# Side-chain replacements in a nanobody against a stress responsive protein

The target was a stress responsive protein from Pseudomonadota.

Target sequence: MILHIVLFTFKDGYSWQSPAALTAEAKSKDHPSHIQEIIAWMTGRNISDRDIAADFAVAGVFTDQAALQRYRVDPDHHVGATLWAKIATWQIIDIDLSADSCGVEGFHALMAVDSDSQD

Starting nanobody, numbered sequentially along the chain: QVQLVESGGGLVQPGGSLRLSCAASRSNISNDDAGWYRQAPGKERESVASHSPEGLAGYADSVKGRFTISRDNAKNTVYLQMNSLKPEDTAVYYCTTLNEETNELSWGQGTQVTVSS

The two are predicted to dock like this:
Amino acid sequence: MILHIVLFTFKDGYSWQSPAALTAEAKSKDHPSHIQEIIAWMTGRNISDRDIAADFAVAGVFTDQAALQRYRVDPDHHVGATLWAKIATWQIIDIDLSADSCGVEGFHALMAVDSDSQD
Amino acid sequence: QVQLVESGGGLVQPGGSLRLSCAASRSNISNDDAGWYRQAPGKERESVASHSPEGLAGYADSVKGRFTISRDNAKNTVYLQMNSLKPEDTAVYYCTTLNEETNELSWGQGTQVTVSS
Repeated sequence: MILHIVLFTFKDGYSWQSPAALTAEAKSKDHPSHIQEIIAWMTGRNISDRDIAADFAVAGVFTDQAALQRYRVDPDHHVGATLWAKIATWQIIDIDLSADSCGVEGFHALMAVDSDSQD
Repeated sequence: QVQLVESGGGLVQPGGSLRLSCAASRSNISNDDAGWYRQAPGKERESVASHSPEGLAGYADSVKGRFTISRDNAKNTVYLQMNSLKPEDTAVYYCTTLNEETNELSWGQGTQVTVSS
């Protein structure tokens, strides 16, 4: 299984007050309803006040590299990519969840974490 | 600064075929994601087809099996072959390219496709 993570950073002049940012966020949240390859999906806005923080994150789980590549060319994904390209730059990481370097028993274990563990 | 120019649109009978071309200039697009969008009167613009630099293609359900996206890197051109055309395919068709390393996004001005008796 592949964990695909994208970190977005707004270009100058864009923020969560921008209508374009709300549109891009909404499309990213909507991808699972259109793209079969997505096994698990998460989006979220940054809450850090550090200068090194990104503004938005997307994380998805895919069966394998082939499924990830089919996701990448899906027309619904392409709409999302064009919306983000106008307003942000991004970095990606793809993690093989079955690799010995992965210290978690798969991504599903992370998705089960209770949000009341804030302390 | 990629410049995109679409051509090949026109009037065609239902069941007919058209081939749209999107000629790129000022920069090479061989490493870009390419796409075709369409906008029918009174409708929002919709993604129709996408093509990766590696040659993988994806299609909207409404056109799957009828439309084929391709590219010719030697001509710096993206194509949309449209077969078995329906009146519902009537729209202005737009070519787009996106370089994900540079975030450079370009759009063509569009070409009209009309499917009518």

All structures and changes in binding described here came from computation, not experiment.

## CDR1, CDR2 and the target surface around R72

The first trial, S52Y in the binder's CDR2, lowered predicted affinity. Serine had only grazed target R72 and V73, whereas tyrosine rested against both and hydrogen-bonded to the R72 backbone. These added contacts did not explain the loss, though the ring may have been too bulky here. The starting design remained the parent sequence.

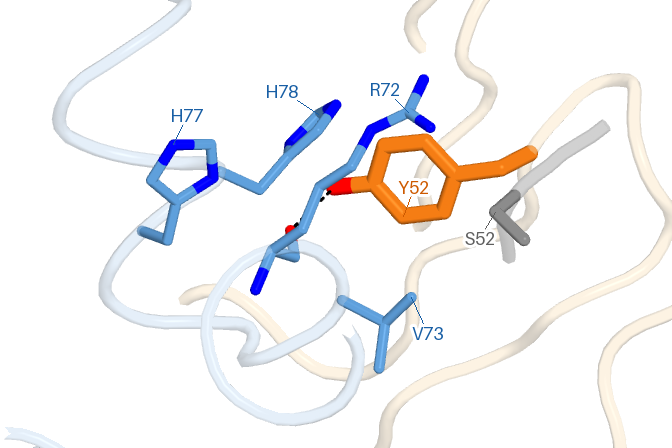
S52Y near target R72, V73, H77 and H78, with the old side chain gray, the new one orange and target residues blue. Throughout, dashed lines are the polar contacts of just the one model drawn; a bond that most other predictions lack is treated as absent in the text.

With D33G in CDR1 and Y59W in CDR2, the nanobody was predicted to bind far more weakly. Glycine gave up the salt bridge from D33 to target R72, while tryptophan, like tyrosine, hardly reached target P75. Binder S50 also lost its packing with target H78, and binder N103 with target T89. The missing charge pair was a plausible cause, but neither replacement was tested alone. Both were dropped.

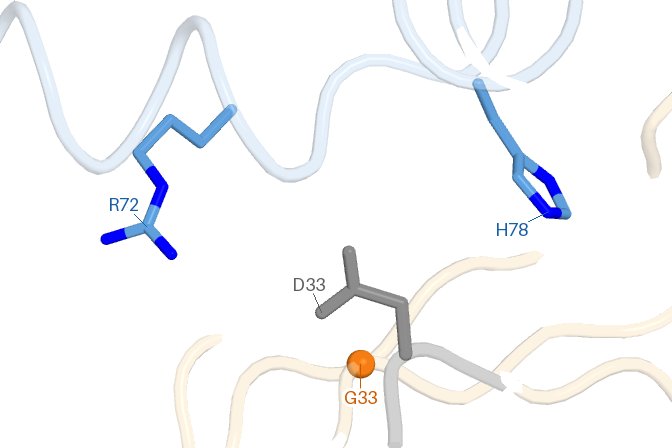
D33G with target R72 and H78.

E54W, in CDR2, gave a lower predicted affinity and was discarded. Glutamate had also formed a salt bridge with target R72. Tryptophan lay against target Q69 and R72 and hydrogen-bonded to Q69, which apparently could not make up for the lost charge pairing.

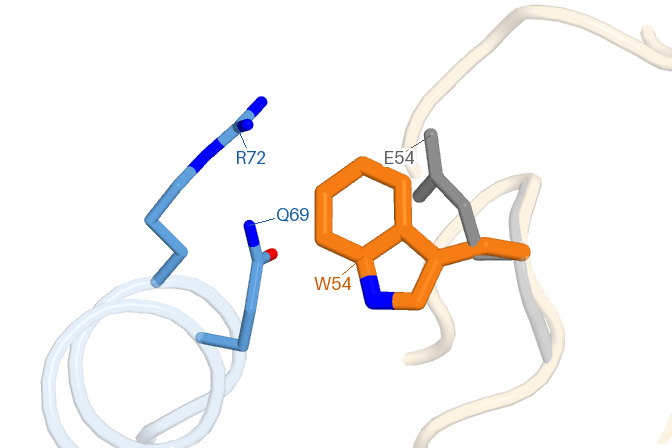
E54W with target Q69 and R72.

Predicted affinity fell sharply when G35P in CDR1 was combined with L56G in CDR2. Leucine had covered target Q69, R70 and V73, but glycine only brushed Q69 and V73. Proline met target H78, which gained packing from binder D33 and lost it from binder Y37. Either the missing nonpolar cover or proline's rigid backbone could have been responsible, and neither replacement was kept.

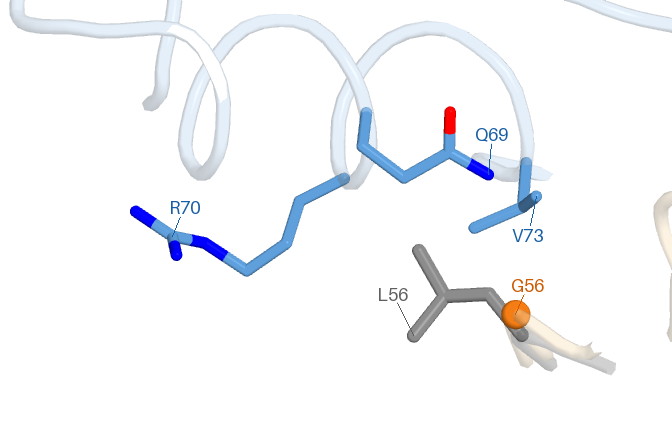
L56G with target Q69, R70 and V73.

The CDR2 variant A57N was predicted to bind more weakly and was set aside. Both residues made only marginal contact with target V73, but binder S50 no longer nestled against target H78. The larger side chain may have disturbed its neighbours.

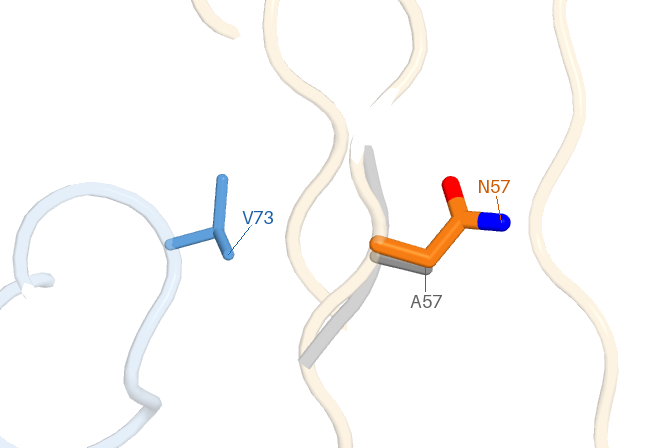
A57N with target V73.

## CDR3 and the target strand at W90

Pairing Y59W with N103D in CDR3 made predicted affinity much lower. Position 59 again stayed at the fringe of target P75. Asparagine had hydrogen-bonded to the backbone of target A88 and touched T89, whereas aspartate shifted to W90, contacting it and bonding to its backbone. A charge may have been unwelcome beside this strand, but Y59W could equally have been at fault. The pair was rejected.

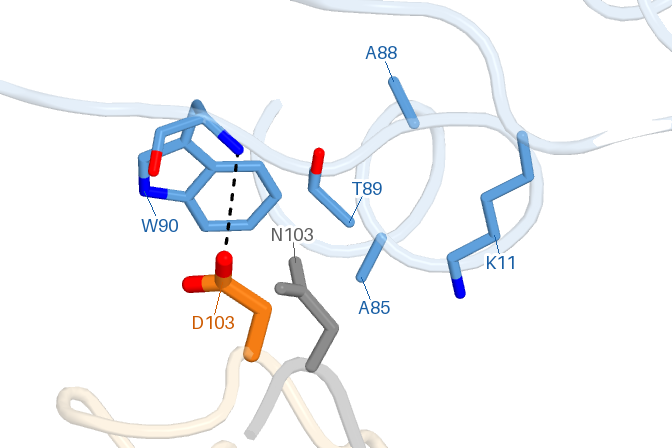
N103D with target K11, A85, A88, T89 and W90.

N31K in CDR1 together with N103Q was predicted to bind more tightly. Neither residue at position 31 held a lasting contact with the target. Glutamine, longer than asparagine and still neutral, spanned target T89 and W90 and bonded to the backbone of W90 instead of A88, although binder S50 lost its packing with target H78. The two effects could not be separated, and both replacements entered the parent sequence.

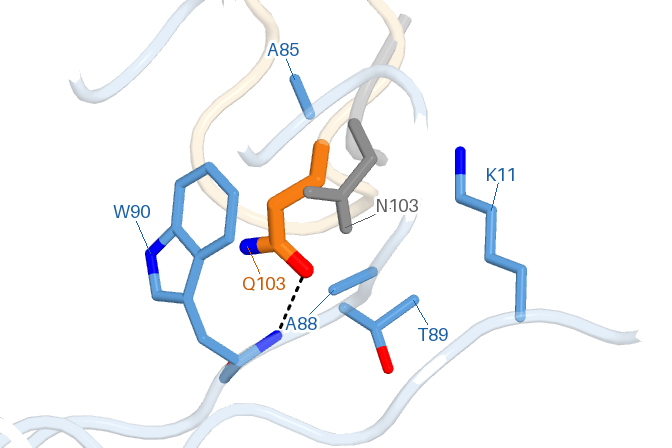
N103Q with target K11, A85, A88, T89 and W90.

## The binder face around target V73 and H78

A large drop in predicted affinity followed G35R combined with P53A in CDR2. Arginine pressed against target H78, which glycine had scarcely touched, and alanine lost proline's faint contact with target R72. In the binder's framework, Y37 lost packing with target V79 and T82, and S47 with H78. Crowding by arginine or a loosened CDR2 could each have contributed, so both went no further.

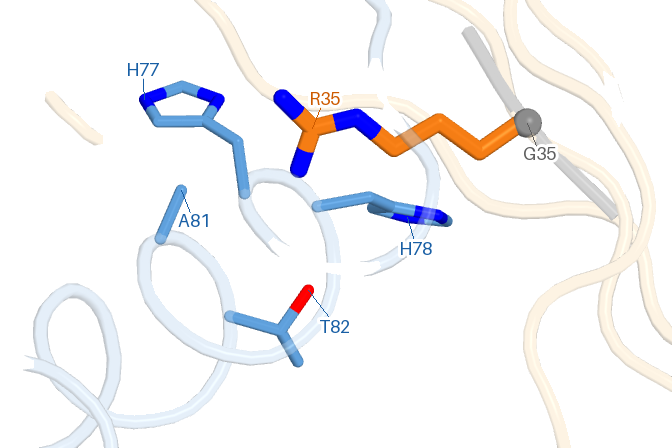
G35R with target H77, H78, A81 and T82.

S50R, in CDR2, left predicted affinity about the same. Serine had touched target V73 and hydrogen-bonded to H78. Arginine lay along both and bonded instead to target H77 and the R72 backbone. Meanwhile, binder T96 lost its hydrogen bond to H78, and binder Y37 its packing with target V79. Gains and losses seemed to cancel, and serine stayed.

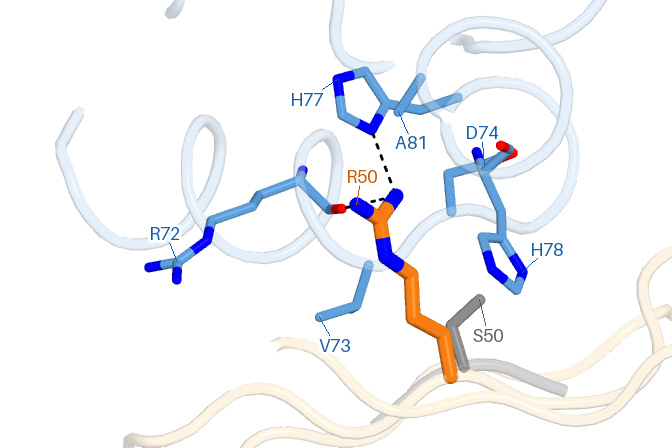
S50R with target R72, V73, D74, H77, H78 and A81.

Predicted affinity hardly moved with S52D, which was not adopted. Aspartate turned serine's glancing contacts into a salt bridge with target R72 and packing with V73, but binder E54 lost its own bridge to R72. In effect, the arginine appeared to have swapped partners.

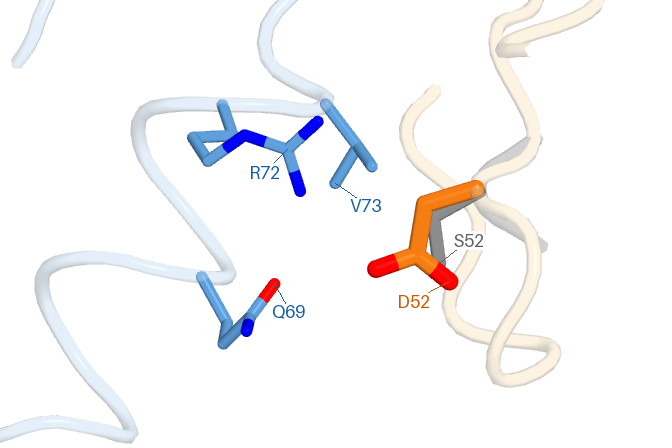
S52D with target Q69, R72 and V73.

On its own, G35H was predicted to bind more weakly. Histidine reached target H78 with both packing and a hydrogen bond. However, binder Y37 and S47 lost their hydrogen bonds to that residue, and Y37 left target T82, while S47 bonded to the backbone of target P75. Glycine, which was retained, probably left room for these framework contacts.

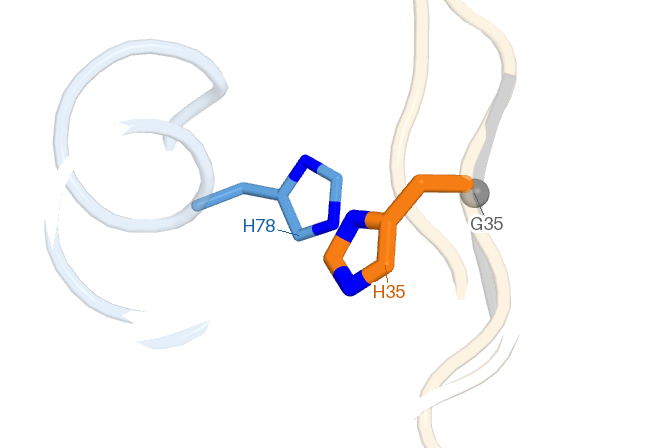
G35H with target H78.

## The CDR2 and CDR3 sides of the interface

For A57G, predicted affinity was higher, and the replacement joined the parent sequence. Glycine only skimmed target V73, as alanine had, and binder Y37 lost packing with target V79, so the contacts offered no explanation. Given the result with asparagine, this position may have benefited from minimal bulk or greater backbone freedom.

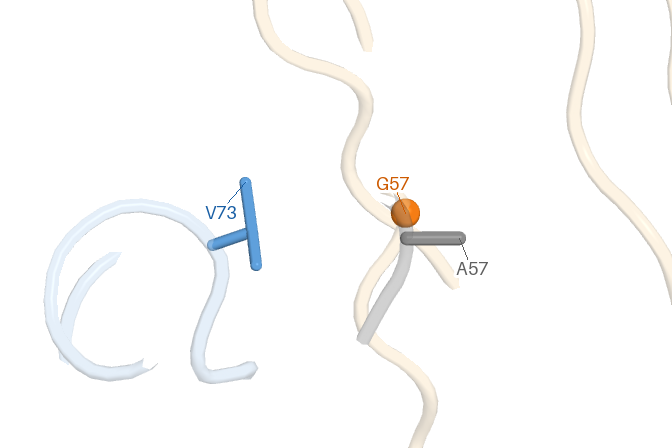
A57G with target V73.

Q103A made little difference to predicted affinity, so glutamine was kept. Alanine still touched target T89 and W90, but the hydrogen bond to the W90 backbone gave way to one from its own backbone to target K11. Binder L98 gained packing with target A81 and A85, and binder S50 with H78. The glutamine amide therefore seemed dispensable.

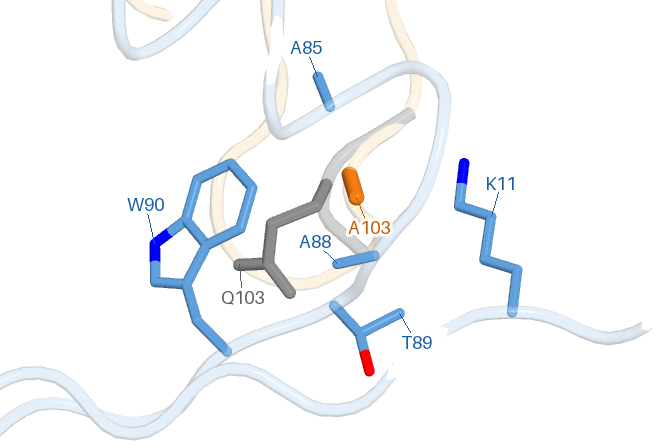
Q103A with target K11, A85, A88, T89 and W90.

S52D, tried again in the updated parent sequence, was predicted to bind about as tightly and was not carried forward. This time aspartate hydrogen-bonded to target Q69 and leaned on V73. Binder E54 again lost its salt bridge to target R72, perhaps offsetting the new contacts.

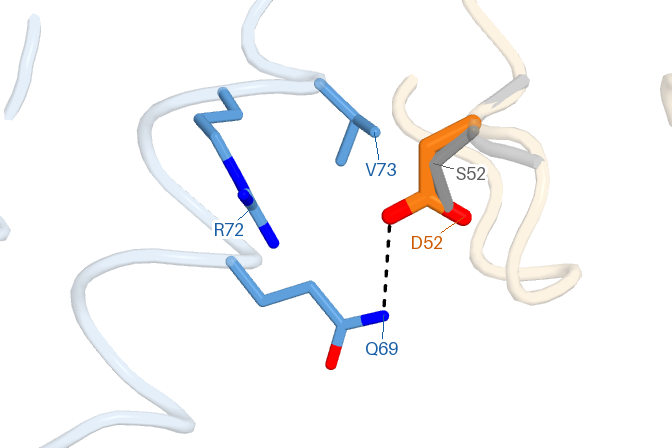
S52D with target Q69, R72 and V73.

With Y59L, predicted affinity was essentially unchanged, and tyrosine remained. Both side chains made only slight contact with target P75, consistent with a position at the rim of the interface.

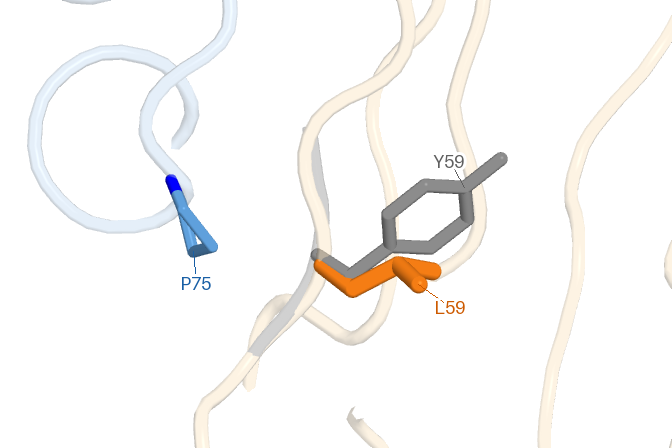
Y59L with target P75.

The CDR3 variant L98I was predicted to bind more tightly and became the parent sequence. Leucine had rested against target W90, while isoleucine also reached A81 and A85. Binder L105 gained contact with target K86, binder S50 with H78, and the backbone of binder Q103 bonded to target K11. Branching closer to the backbone probably fitted this nonpolar patch better.

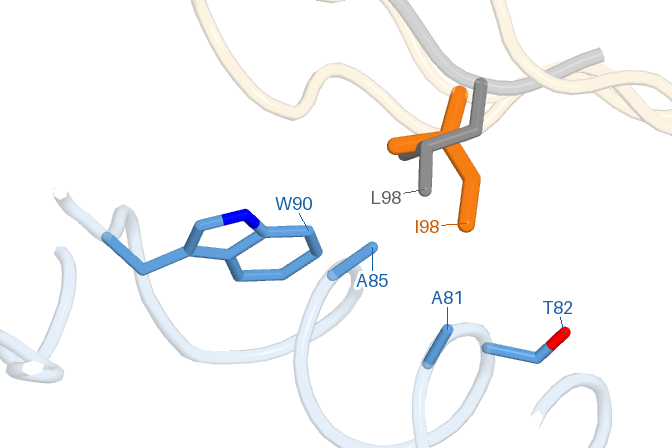
L98I with target A81, T82, A85 and W90.

## The whole interface

The best design carried N31K, A57G, L98I and N103Q. Its predicted affinity was far higher than that of the starting nanobody, and its interface was modelled with confidence.

Final sequence: QVQLVESGGGLVQPGGSLRLSCAASRSNISKDDAGWYRQAPGKERESVASHSPEGLGGYADSVKGRFTISRDNAKNTVYLQMNSLKPEDTAVYYCTTINEETQELSWGQGTQVTVSS

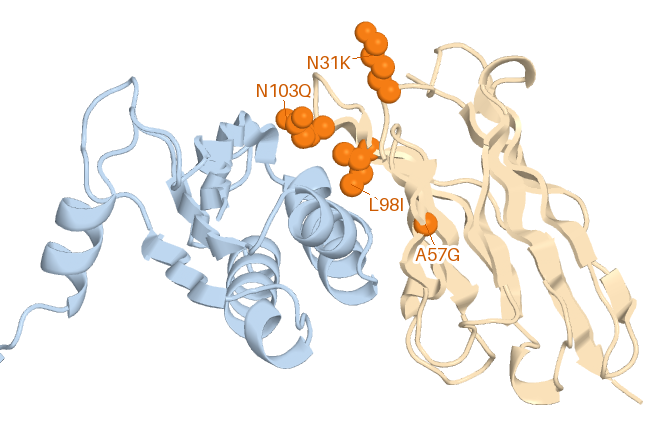
The final complex, with the target pale blue, the binder pale orange and side chains that differ from the start as orange spheres.

The predictions favored acidic side chains at binder positions 33 and 54 to pair with target R72, beside a nonpolar L56 covering target Q69, R70 and V73. Target H78 was held by the hydrogen-bonding side chains of binder Y37, S47, S50 and T96, with binder Y37 and W107 also meeting target T82. In CDR3, the predictions favored isoleucine at 98 against target A81, A85 and W90, and a neutral glutamine or alanine at 103 against target T89 and W90. Binder L105 covered target T82, A85 and K86.

The predictions argued against adding side chains at binder positions 35 and 57, where glycine did best, and against large aromatic rings at 52 and 54. Removing D33 or L56, or introducing W59 or D103, also warranted caution, although these were tested only in pairs. New contacts often brought no predicted gain when they displaced existing ones around target R72 and H78.